# Reshaping a nanobody against a RelE/ParE family toxin

The target is a bacterial RelE/ParE family toxin from a type II toxin-antitoxin system: MSLRIEWTPAAERDIRSLDRVTRERIRQAVSRFAASGYGDVTRLQGYAREWRLRVGQWRVRFTLLADAQTLVVLRILPRGQAYRT

The starting binder is a 119-residue nanobody (VHH): EVQLVESGGGLVQAGGSLRLSCAASGFSFEDYYMGWYRQAPGKQRVVVASILQFINTDYANSVKGRFTISRDNAKNTVYLQMNSLKPEDTAVYYCARAPIGRRDEPDSWGQGTQVTVSS

This is the structural model for those sequences.
């Protein structure tokens, strides 16, 4: 069974700013992770339950909602960029 | 310290059922894949089932429809309900945890519990 995928308004803005090929690559990587549990994932530091999925030069920040079985995409940021709230 | 302790194994006739339990401690239980592996005599340890959260589950083809993995976060426990058991299910069953993103790369294991299915 696959996790549901939800996108925050910020994540929707982030992905819309990318070219079509990059958008599709990121959507496929997120979908594959939600379905299979495989991906280049790192837990981010801090108290929040946040992870980062690496897709080429892009970093997909996400969290997991326990009882909702949902992966929430928070941001899509380029490598080396300071994270924004 | 990460600890995983299996229980619930035993001897059962073919067609019977068993429920395995794995009590976990020493880590943020809900932030990991939990899984059951088994090792038959003379064979390699292979995955049987794994789970993230409550419904993100995966099963080996040989057990689909017969085995159900589940978890109880209040008790830090993962379960394997095994129905319609067959002699080929005879093995030592191990509980394991794996990091998110590395579902098939467990980093911690329990001691194992024996399941024996008689024909």
């Amino acid at each position: 069974m696959s996790l549901r995928i939800e996108w925050t308004p910020a994540a929707e803005r982030d992905i819309r700013s990318l070219d079509r090929v990059t958008r599709e690559r990121i959507r496929q990587a997120v979908s594959r992770f939600a379905a299979s549990g495989y991906g280049d994932v790192t837990r981010l530091q801090g108290y929040a339950r946040e992870w980062r999925l690496r897709v080429g030069q892009w970093r997909v920040r996400f969290t997991l909602l326990a009882d909702a079985q949902t992966l929430v995409v928070l941001r899509i940021l380029p490598r080396g960029q300071a994270y924004r709230t | 310290e990460v600890q995983l302790v299996e229980s619930g194994g035993g001897l059962v006739q073919a067609g019977g059922s068993l429920r395995l339990s794995c009590a976990a401690s020493g880590f943020s239980f809900e932030d990991y894949y939990m899984g059951w592996y088994r090792q038959a005599p003379g064979k390699q340890r292979v995955v049987v089932a794994s789970i993230l959260q409550f419904i993100n589950t995966d099963y080996a083809n040989s057990v689909k429809g017969r085995f159900t993995i589940s978890r109880d976060n209040a008790k830090n426990t993962v379960y394997l309900q095994m129905n319609s058991l067959k002699p080929e299910d005879t093995a030592v069953y191990y509980c394991a945890r794996a990091p998110i993103g590395r579902r098939d790369e467990p980093d911690s294991w329990g001691q194992g519990t024996q399941v024996t299915v008689s024909s």

Numbering is sequential along each chain and follows no antibody scheme. The toxin's site combines hydrophobic side chains (Leu3, helical Phe33, and Val41, Trp51 and Leu64 on strands) with a loop running from Gly37 to Asp40.

In the starting nanobody, Asp31 of CDR1 forms salt bridges with target Arg43 and Arg49. CDR2 lies against the toxin's N-terminus, Ala66 and Gln69. CDR3 sets Ile100 on target Phe33 and Trp51, then follows the loop. All structures and outcomes here are computed, and none has been confirmed by experiment.

## Mutant 1: D104W

For D104W, predicted binding to the target is steady. The CDR3 tryptophan rests on target Tyr38, as the aspartate did. Elsewhere, binder Ile55 leaves target Met1, and binder Asn56 and Arg103 lose their hydrogen bonds to the backbone of target Ala34 and Ser36, respectively. The larger ring finds no new partner, and we keep the starting design.

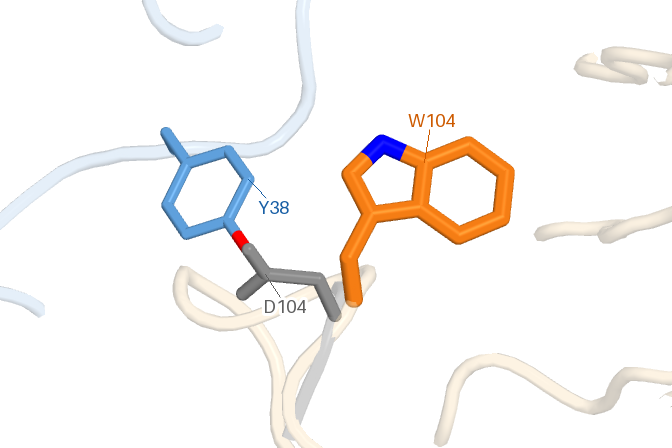
D104W beside target Tyr38, with the old side chain in gray, the new one in orange and the target residue in blue. Dashes in these pictures mark polar contacts in a single prediction; some don't hold up in repeat predictions, and the text doesn't count them.

## Mutant 2: F54R+I55L+R103Y

Modelled binding by F54R+I55L+R103Y trails that of the starting design. Originally, CDR2 Phe54 and Ile55 lean on target Gln69, with Ile55 also reaching target Met1, while CDR3 Arg103 engages target Ser36 and Tyr38. The mutant cannot be placed reliably on the toxin, and no single substitution can be blamed.

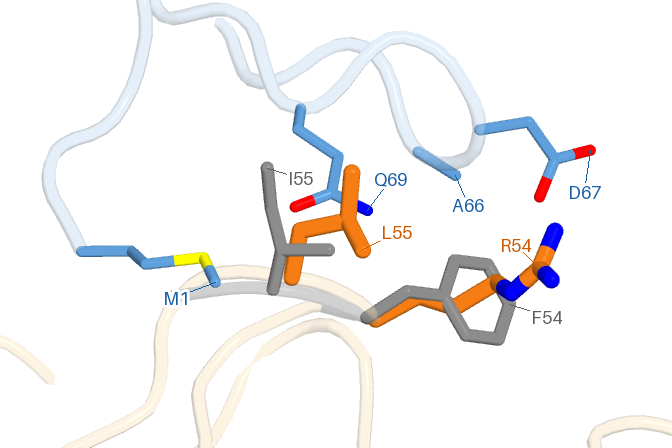
I55L and F54R, overlaid on the earlier pose, near target Met1, Ala66, Asp67 and Gln69.

## Mutant 3: T57I

With T57I, the association is predicted to be weaker than in the starting design. Thr57 in CDR2 only grazes target Met1, yet isoleucine here leaves the binder's placement uncertain. So marginal a contact does not explain the loss.

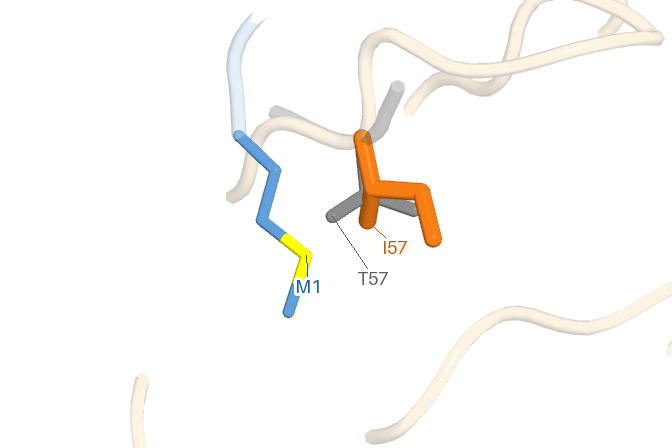
T57I, overlaid on the earlier pose, beside target Met1.

## Mutant 4: N56D

Making N56D would be expected to compromise binding. Asn56 in CDR2 hydrogen-bonds to the backbone of target Met1 and Ala34 and sits against target Leu3; the mutant has no dependable pose. Aspartate has nearly the same shape but is charged and lacks the amide's hydrogen-bond donor, which probably makes it a poor partner for backbone carbonyls.

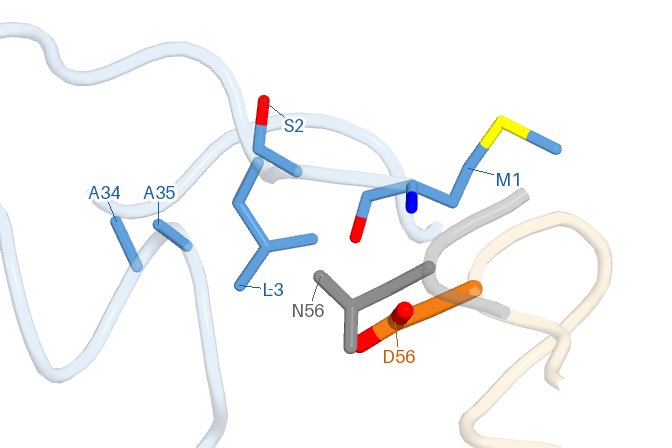
N56D among target Met1, Ser2, Leu3, Ala34 and Ala35.

## Mutant 5: R103N

R103N seems to hurt binding in the prediction. The CDR3 arginine lies against target Tyr38 and hydrogen-bonds to the backbone of target Ser36, whereas asparagine gives no well-defined complex. Mutant 1 loses that hydrogen bond without a net penalty, so the arginine's length or charge may be what matters.

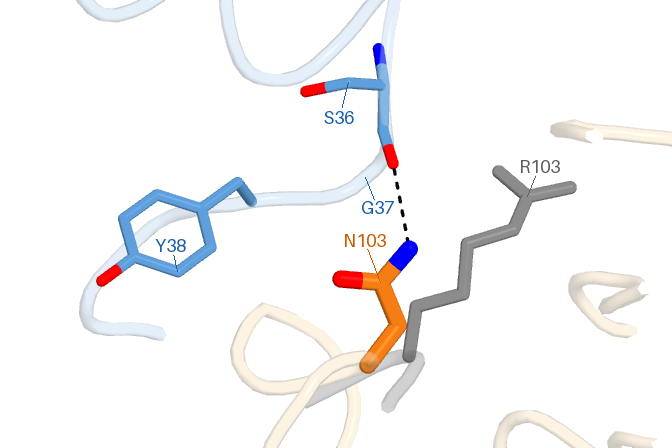
R103N beside target Ser36, Gly37 and Tyr38.

## Mutant 6: I100M

For I100M, computed binding is higher. Methionine at this CDR3 position keeps the isoleucine's contacts with target Phe33 and Trp51 and extends to target Val41 and Leu64. A longer, flexible, unbranched side chain presumably follows this hydrophobic surface more closely. This becomes the best design so far, and I100M is carried forward.

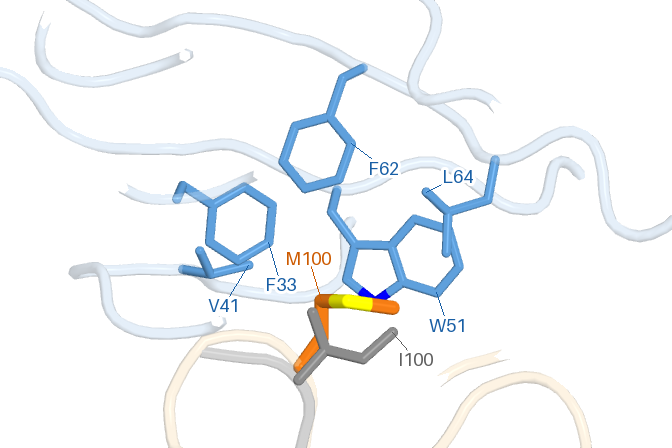
I100M among target Phe33, Val41, Trp51, Phe62 and Leu64.

## Mutant 7: Q53F

Predicted binding by the Q53F mutant falls short of the I100M design. In CDR2, Gln53 touches target Ala66, while the phenylalanine turns to target Phe33, Trp51 and Leu64. Binder Phe54 gains target Ala68, but binder Asp31 leaves target Trp51 and binder Asn56 loses its hydrogen bond to target Met1. The ring uses the same surface as binder Met100, so in this setting it may disturb more than it adds.

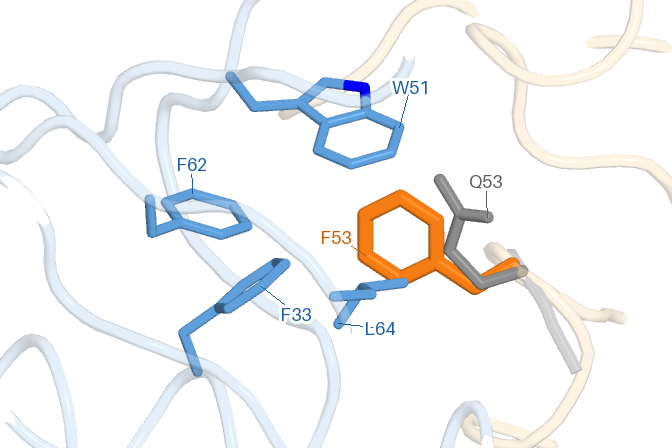
Q53F near target Phe33, Trp51 and Leu64, with the old binder overlaid on the new pose.

## Mutant 8: E30D

With E30D, the modelled association is about as strong as in the best design so far. Glu30 in CDR1 only brushes target Arg49 and Ala66; the shorter aspartate makes a backbone hydrogen bond with that arginine. Keeping the charge at a peripheral position apparently changes little, and Glu30 stays.

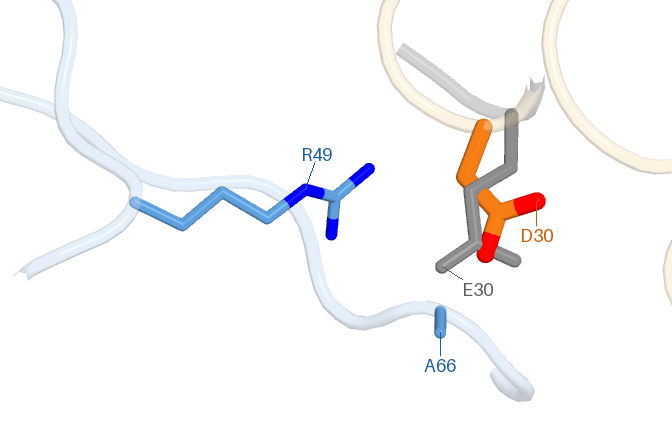
E30D beside target Arg49 and Ala66.

## Mutant 9: Y33L

Y33L would be expected to leave binding much as it is. In the I100M design, CDR1 Tyr33 rests on target Gly37 and hydrogen-bonds to its backbone. Leucine has no hydroxyl and hardly reaches the glycine, though binder Leu52 gains a contact with target Leu3 that may compensate. The substitution is not kept.

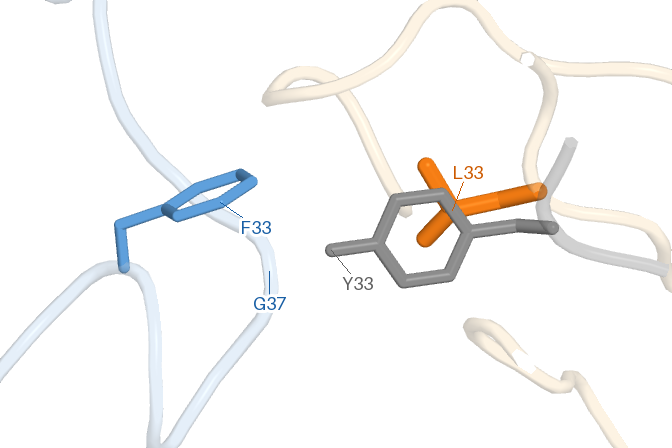
Binder substitution Y33L near target Phe33 and Gly37.

## Mutant 10: D104Q

D104Q appears to help predicted binding. The glutamine stays against target Tyr38 and adds a backbone hydrogen bond to it. Nearby in CDR3, Arg102 and Arg103 now pair their backbones with that of target Gly37, although Arg103 releases target Ser36. Binder Leu52 also meets target Leu64.

A neutral, longer side chain may let CDR3 settle more closely along the toxin's loop. The best design so far is now I100M+D104Q.

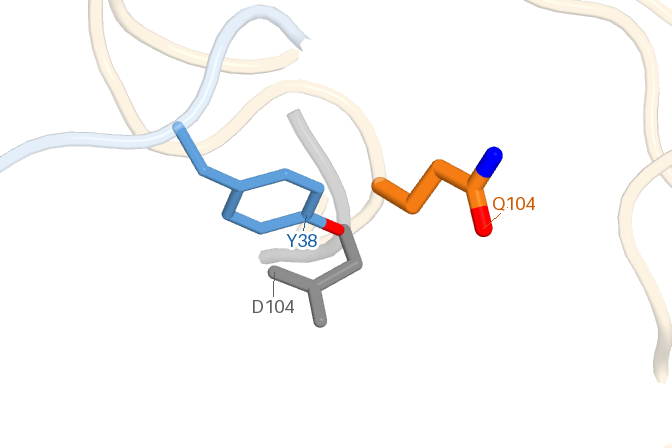
D104Q beside target Tyr38.

## Mutant 11: Q53F

For Q53F on this new background, predicted binding is much lower. Binder Gln53 here hydrogen-bonds to the backbone of target Leu65, which a phenyl ring cannot do, and the mutant finds no convincing placement. Losing that bond may be why the penalty exceeds the one in mutant 7.

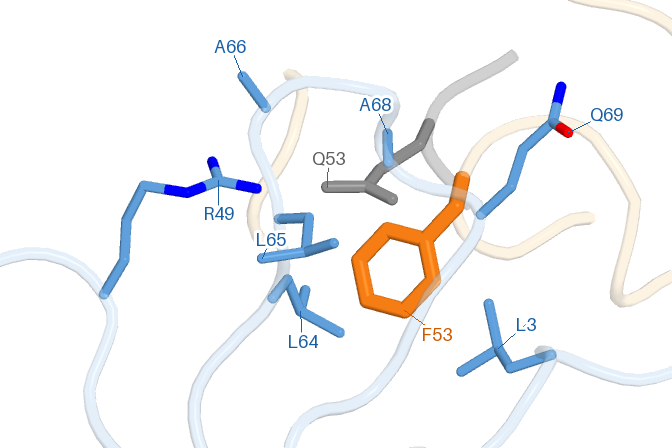
Q53F near target Leu3, Leu64, Leu65, Ala66 and Gln69.

## Mutant 12: L52K+Q53F+I55N

Computed binding by L52K+Q53F+I55N falls far behind that of the best design so far. The original CDR2 residues engage target Leu64, Leu65 and Gln69, respectively. Aliphatic side chains turn polar while the glutamine's amide disappears, and no trustworthy pose results. Q53F alone is already very costly, so the share of the other two is unclear.

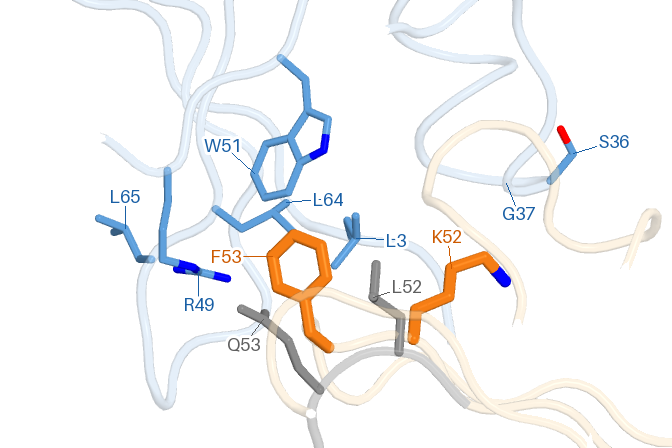
Q53F and L52K, overlaid on the earlier pose, near target Leu3, Ser36, Gly37, Leu64 and Leu65.

## Mutant 13: Q53F+I55N+D58R

With Q53F+I55N+D58R, the predicted association is weaker than in the best design so far. The binder shifts, and its Phe53 lies on target Leu3, Phe33, Gly37 and Leu64 in place of the glutamine's bond to target Leu65. Position 55 trades target Gln69 for Met1. Arg58, also in CDR2, hydrogen-bonds to the backbone of target Ser36, whereas the aspartate had no consistent partner.

Binder Tyr33 gains a hydrogen bond to target Gly37, and binder Asn56 moves its hydrogen bond from target Met1 to Ala35 and touches target Ser36. Binder Leu52 and Phe54 lose target Leu64 and Asp67, respectively. The new contacts apparently do not repay the losses.

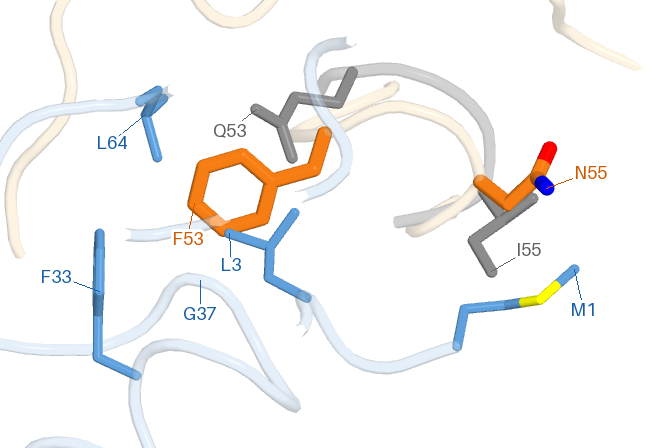
Q53F and I55N near target Met1, Leu3, Phe33, Gly37 and Leu64, with the old binder overlaid on the new pose.

## Mutant 14: L52K

L52K alone would be expected to compromise binding severely. Binder Leu52 sits against target Leu64, and with lysine the complex is poorly defined. A plausible reading is that, with the neighboring residues unchanged, the charge faces a hydrophobic surface without a polar partner.

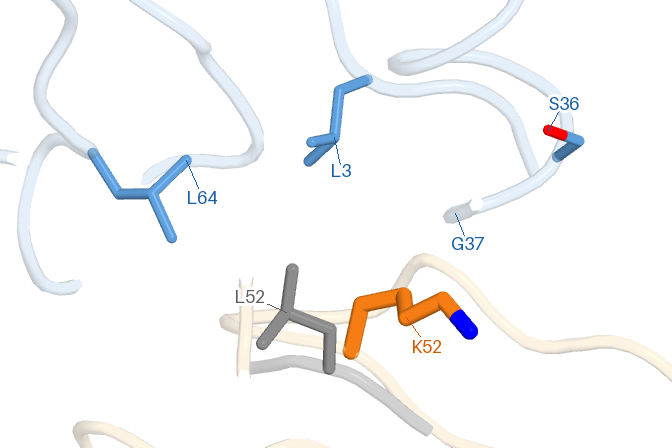
L52K, overlaid on the earlier pose, near target Leu3, Ser36, Gly37 and Leu64.

## Mutant 15: Y33Q+Q53M+I55F

Y33Q+Q53M+I55F seems to hurt modelled binding badly. It removes the binder's aromatic ring from target Gly37, takes away the amide bonded to target Leu65, and enlarges the side chain beside target Gln69. The mutant's position is too uncertain to read new contacts, and the three effects cannot be separated.

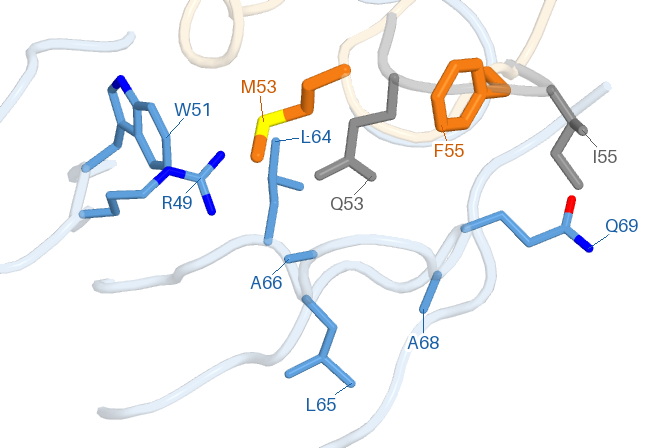
Q53M and I55F, overlaid on the earlier pose, near target Trp51, Leu64, Leu65 and Gln69.

## Mutant 16: E30D

For E30D, now added to I100M+D104Q, predicted binding is essentially unchanged. As in mutant 8, a glancing contact with target Arg49 becomes a backbone hydrogen bond. Either acid seems to serve, and the binder keeps Glu30.

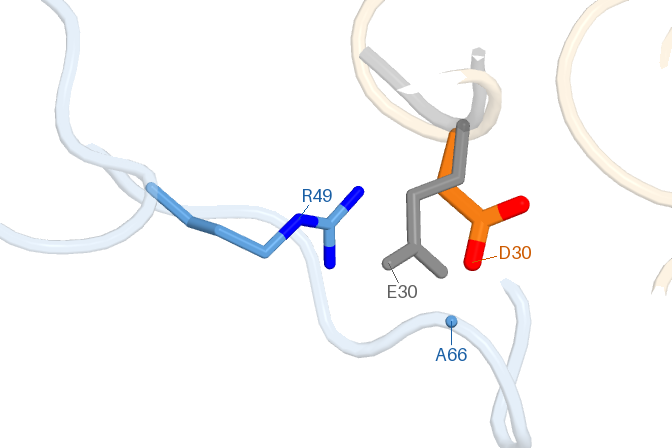
E30D near target Arg49 and Ala66.

## Mutant 17: Y33F+L52K+Q53F

Predicted binding by Y33F+L52K+Q53F surpasses that of the best design so far. The pose shifts. Binder Phe33 covers target Ser36 as well as Gly37, and binder Lys52 hydrogen-bonds to the backbone of that serine, replacing the leucine's contact with target Leu64. Position 53 gives up its bond to target Leu65, and the new ring settles on target Leu3, Phe33, Ser36 and Gly37.

Around them, binder Phe54 exchanges target Asp67 for Leu3 and Ala66, and binder Gly101 pairs its backbone with that of target Gly37. Binder Asn56 loses target Leu3, and binder Met100 loses target Val41.

L52K and Q53F are each predicted to be very damaging alone on this background, so the effects are not additive. The shift probably offers the lysine a polar partner while giving the ring a suitable surface. Y33F may permit this, but it is never tested alone. All three substitutions are carried forward.

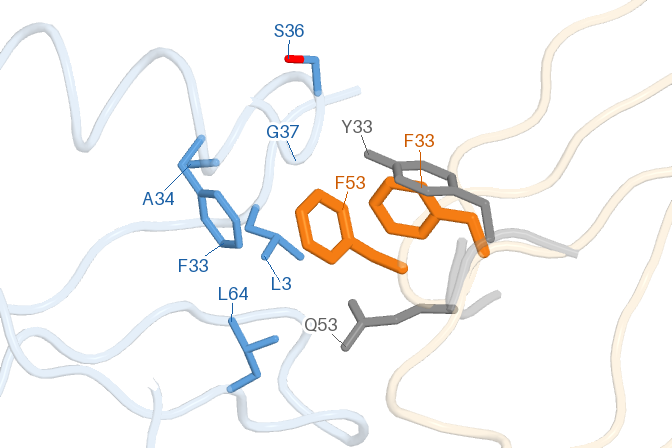
Q53F and Y33F near target Leu3, Phe33, Ser36 and Gly37, with the old binder overlaid on the new pose.

## Mutant 18: K52N+G101R+R102L

With K52N+G101R+R102L, the computed association is far weaker than in the best design so far. Beforehand, binder Lys52 bonds to target Ser36, and the backbones of CDR3 Gly101 and Arg102 pair with target Gly37 and Gly39, respectively. Arg102 also lies along target Tyr38, Gly39 and Asp40. The mutant has no reliable placement. Replacing glycine with a bulky residue could obstruct this close backbone approach, although either other substitution may contribute.

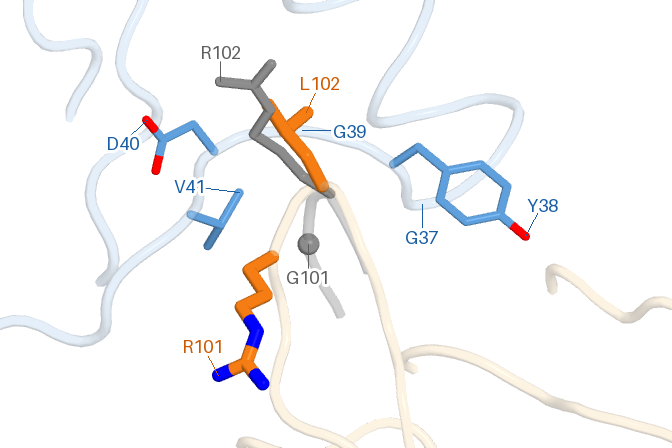
R102L and G101R beside target Gly37, Tyr38, Gly39, Asp40 and Val41.

## What this target wants from a binder

The best design overall is mutant 17, which carries Y33F+L52K+Q53F+I100M+D104Q: EVQLVESGGGLVQAGGSLRLSCAASGFSFEDYFMGWYRQAPGKQRVVVASIKFFINTDYANSVKGRFTISRDNAKNTVYLQMNSLKPEDTAVYYCARAPMGRRQEPDSWGQGTQVTVSS

Its predicted binding is far better than that of the starting nanobody, and its interface is modelled with moderate confidence.

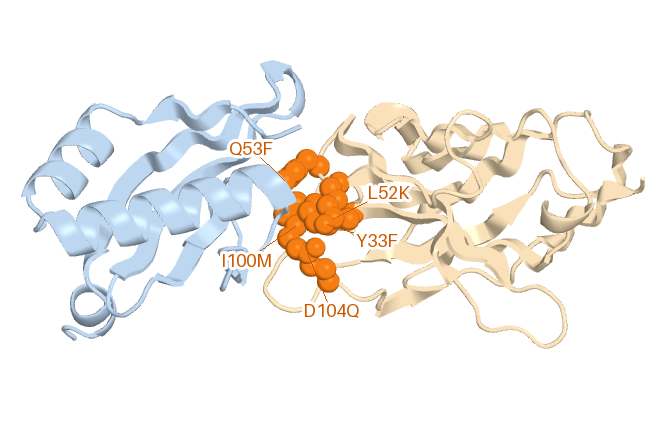
The final complex, with the target in pale blue, the binder in pale orange and the side chains that differ from the start as orange spheres.

The predictions favor hydrophobic contact next to hydrogen bonds with the toxin's backbone. In CDR3, that means a flexible methionine at 100 for target Phe33, Trp51 and Leu64, with binder Gly101 and Arg102 following the toxin's loop. Glutamine is preferred at 104, where it finally bonds to the backbone of target Ser36 and Gly37.

In CDR1 and CDR2, they favor Phe33, Lys52 and Phe53 as a set around target Ser36 and Gly37. Binder Phe54 and Ile55 supply nonpolar contact with target Met1, Leu3, Leu65, Ala66 and Gln69. The neutral amide of binder Asn56 bonds to the backbone of target Met1, and the acidic binder Asp31 pairs with target Arg43.

The predictions argue against aspartate at binder position 56, isoleucine at 57, asparagine at 103, and the combination K52N+G101R+R102L. They show no gain from E30D, Y33L or D104W. They also disfavor introducing L52K or Q53F alone, since these side chains appear to suit the toxin only when the neighboring residues and the pose accommodate them.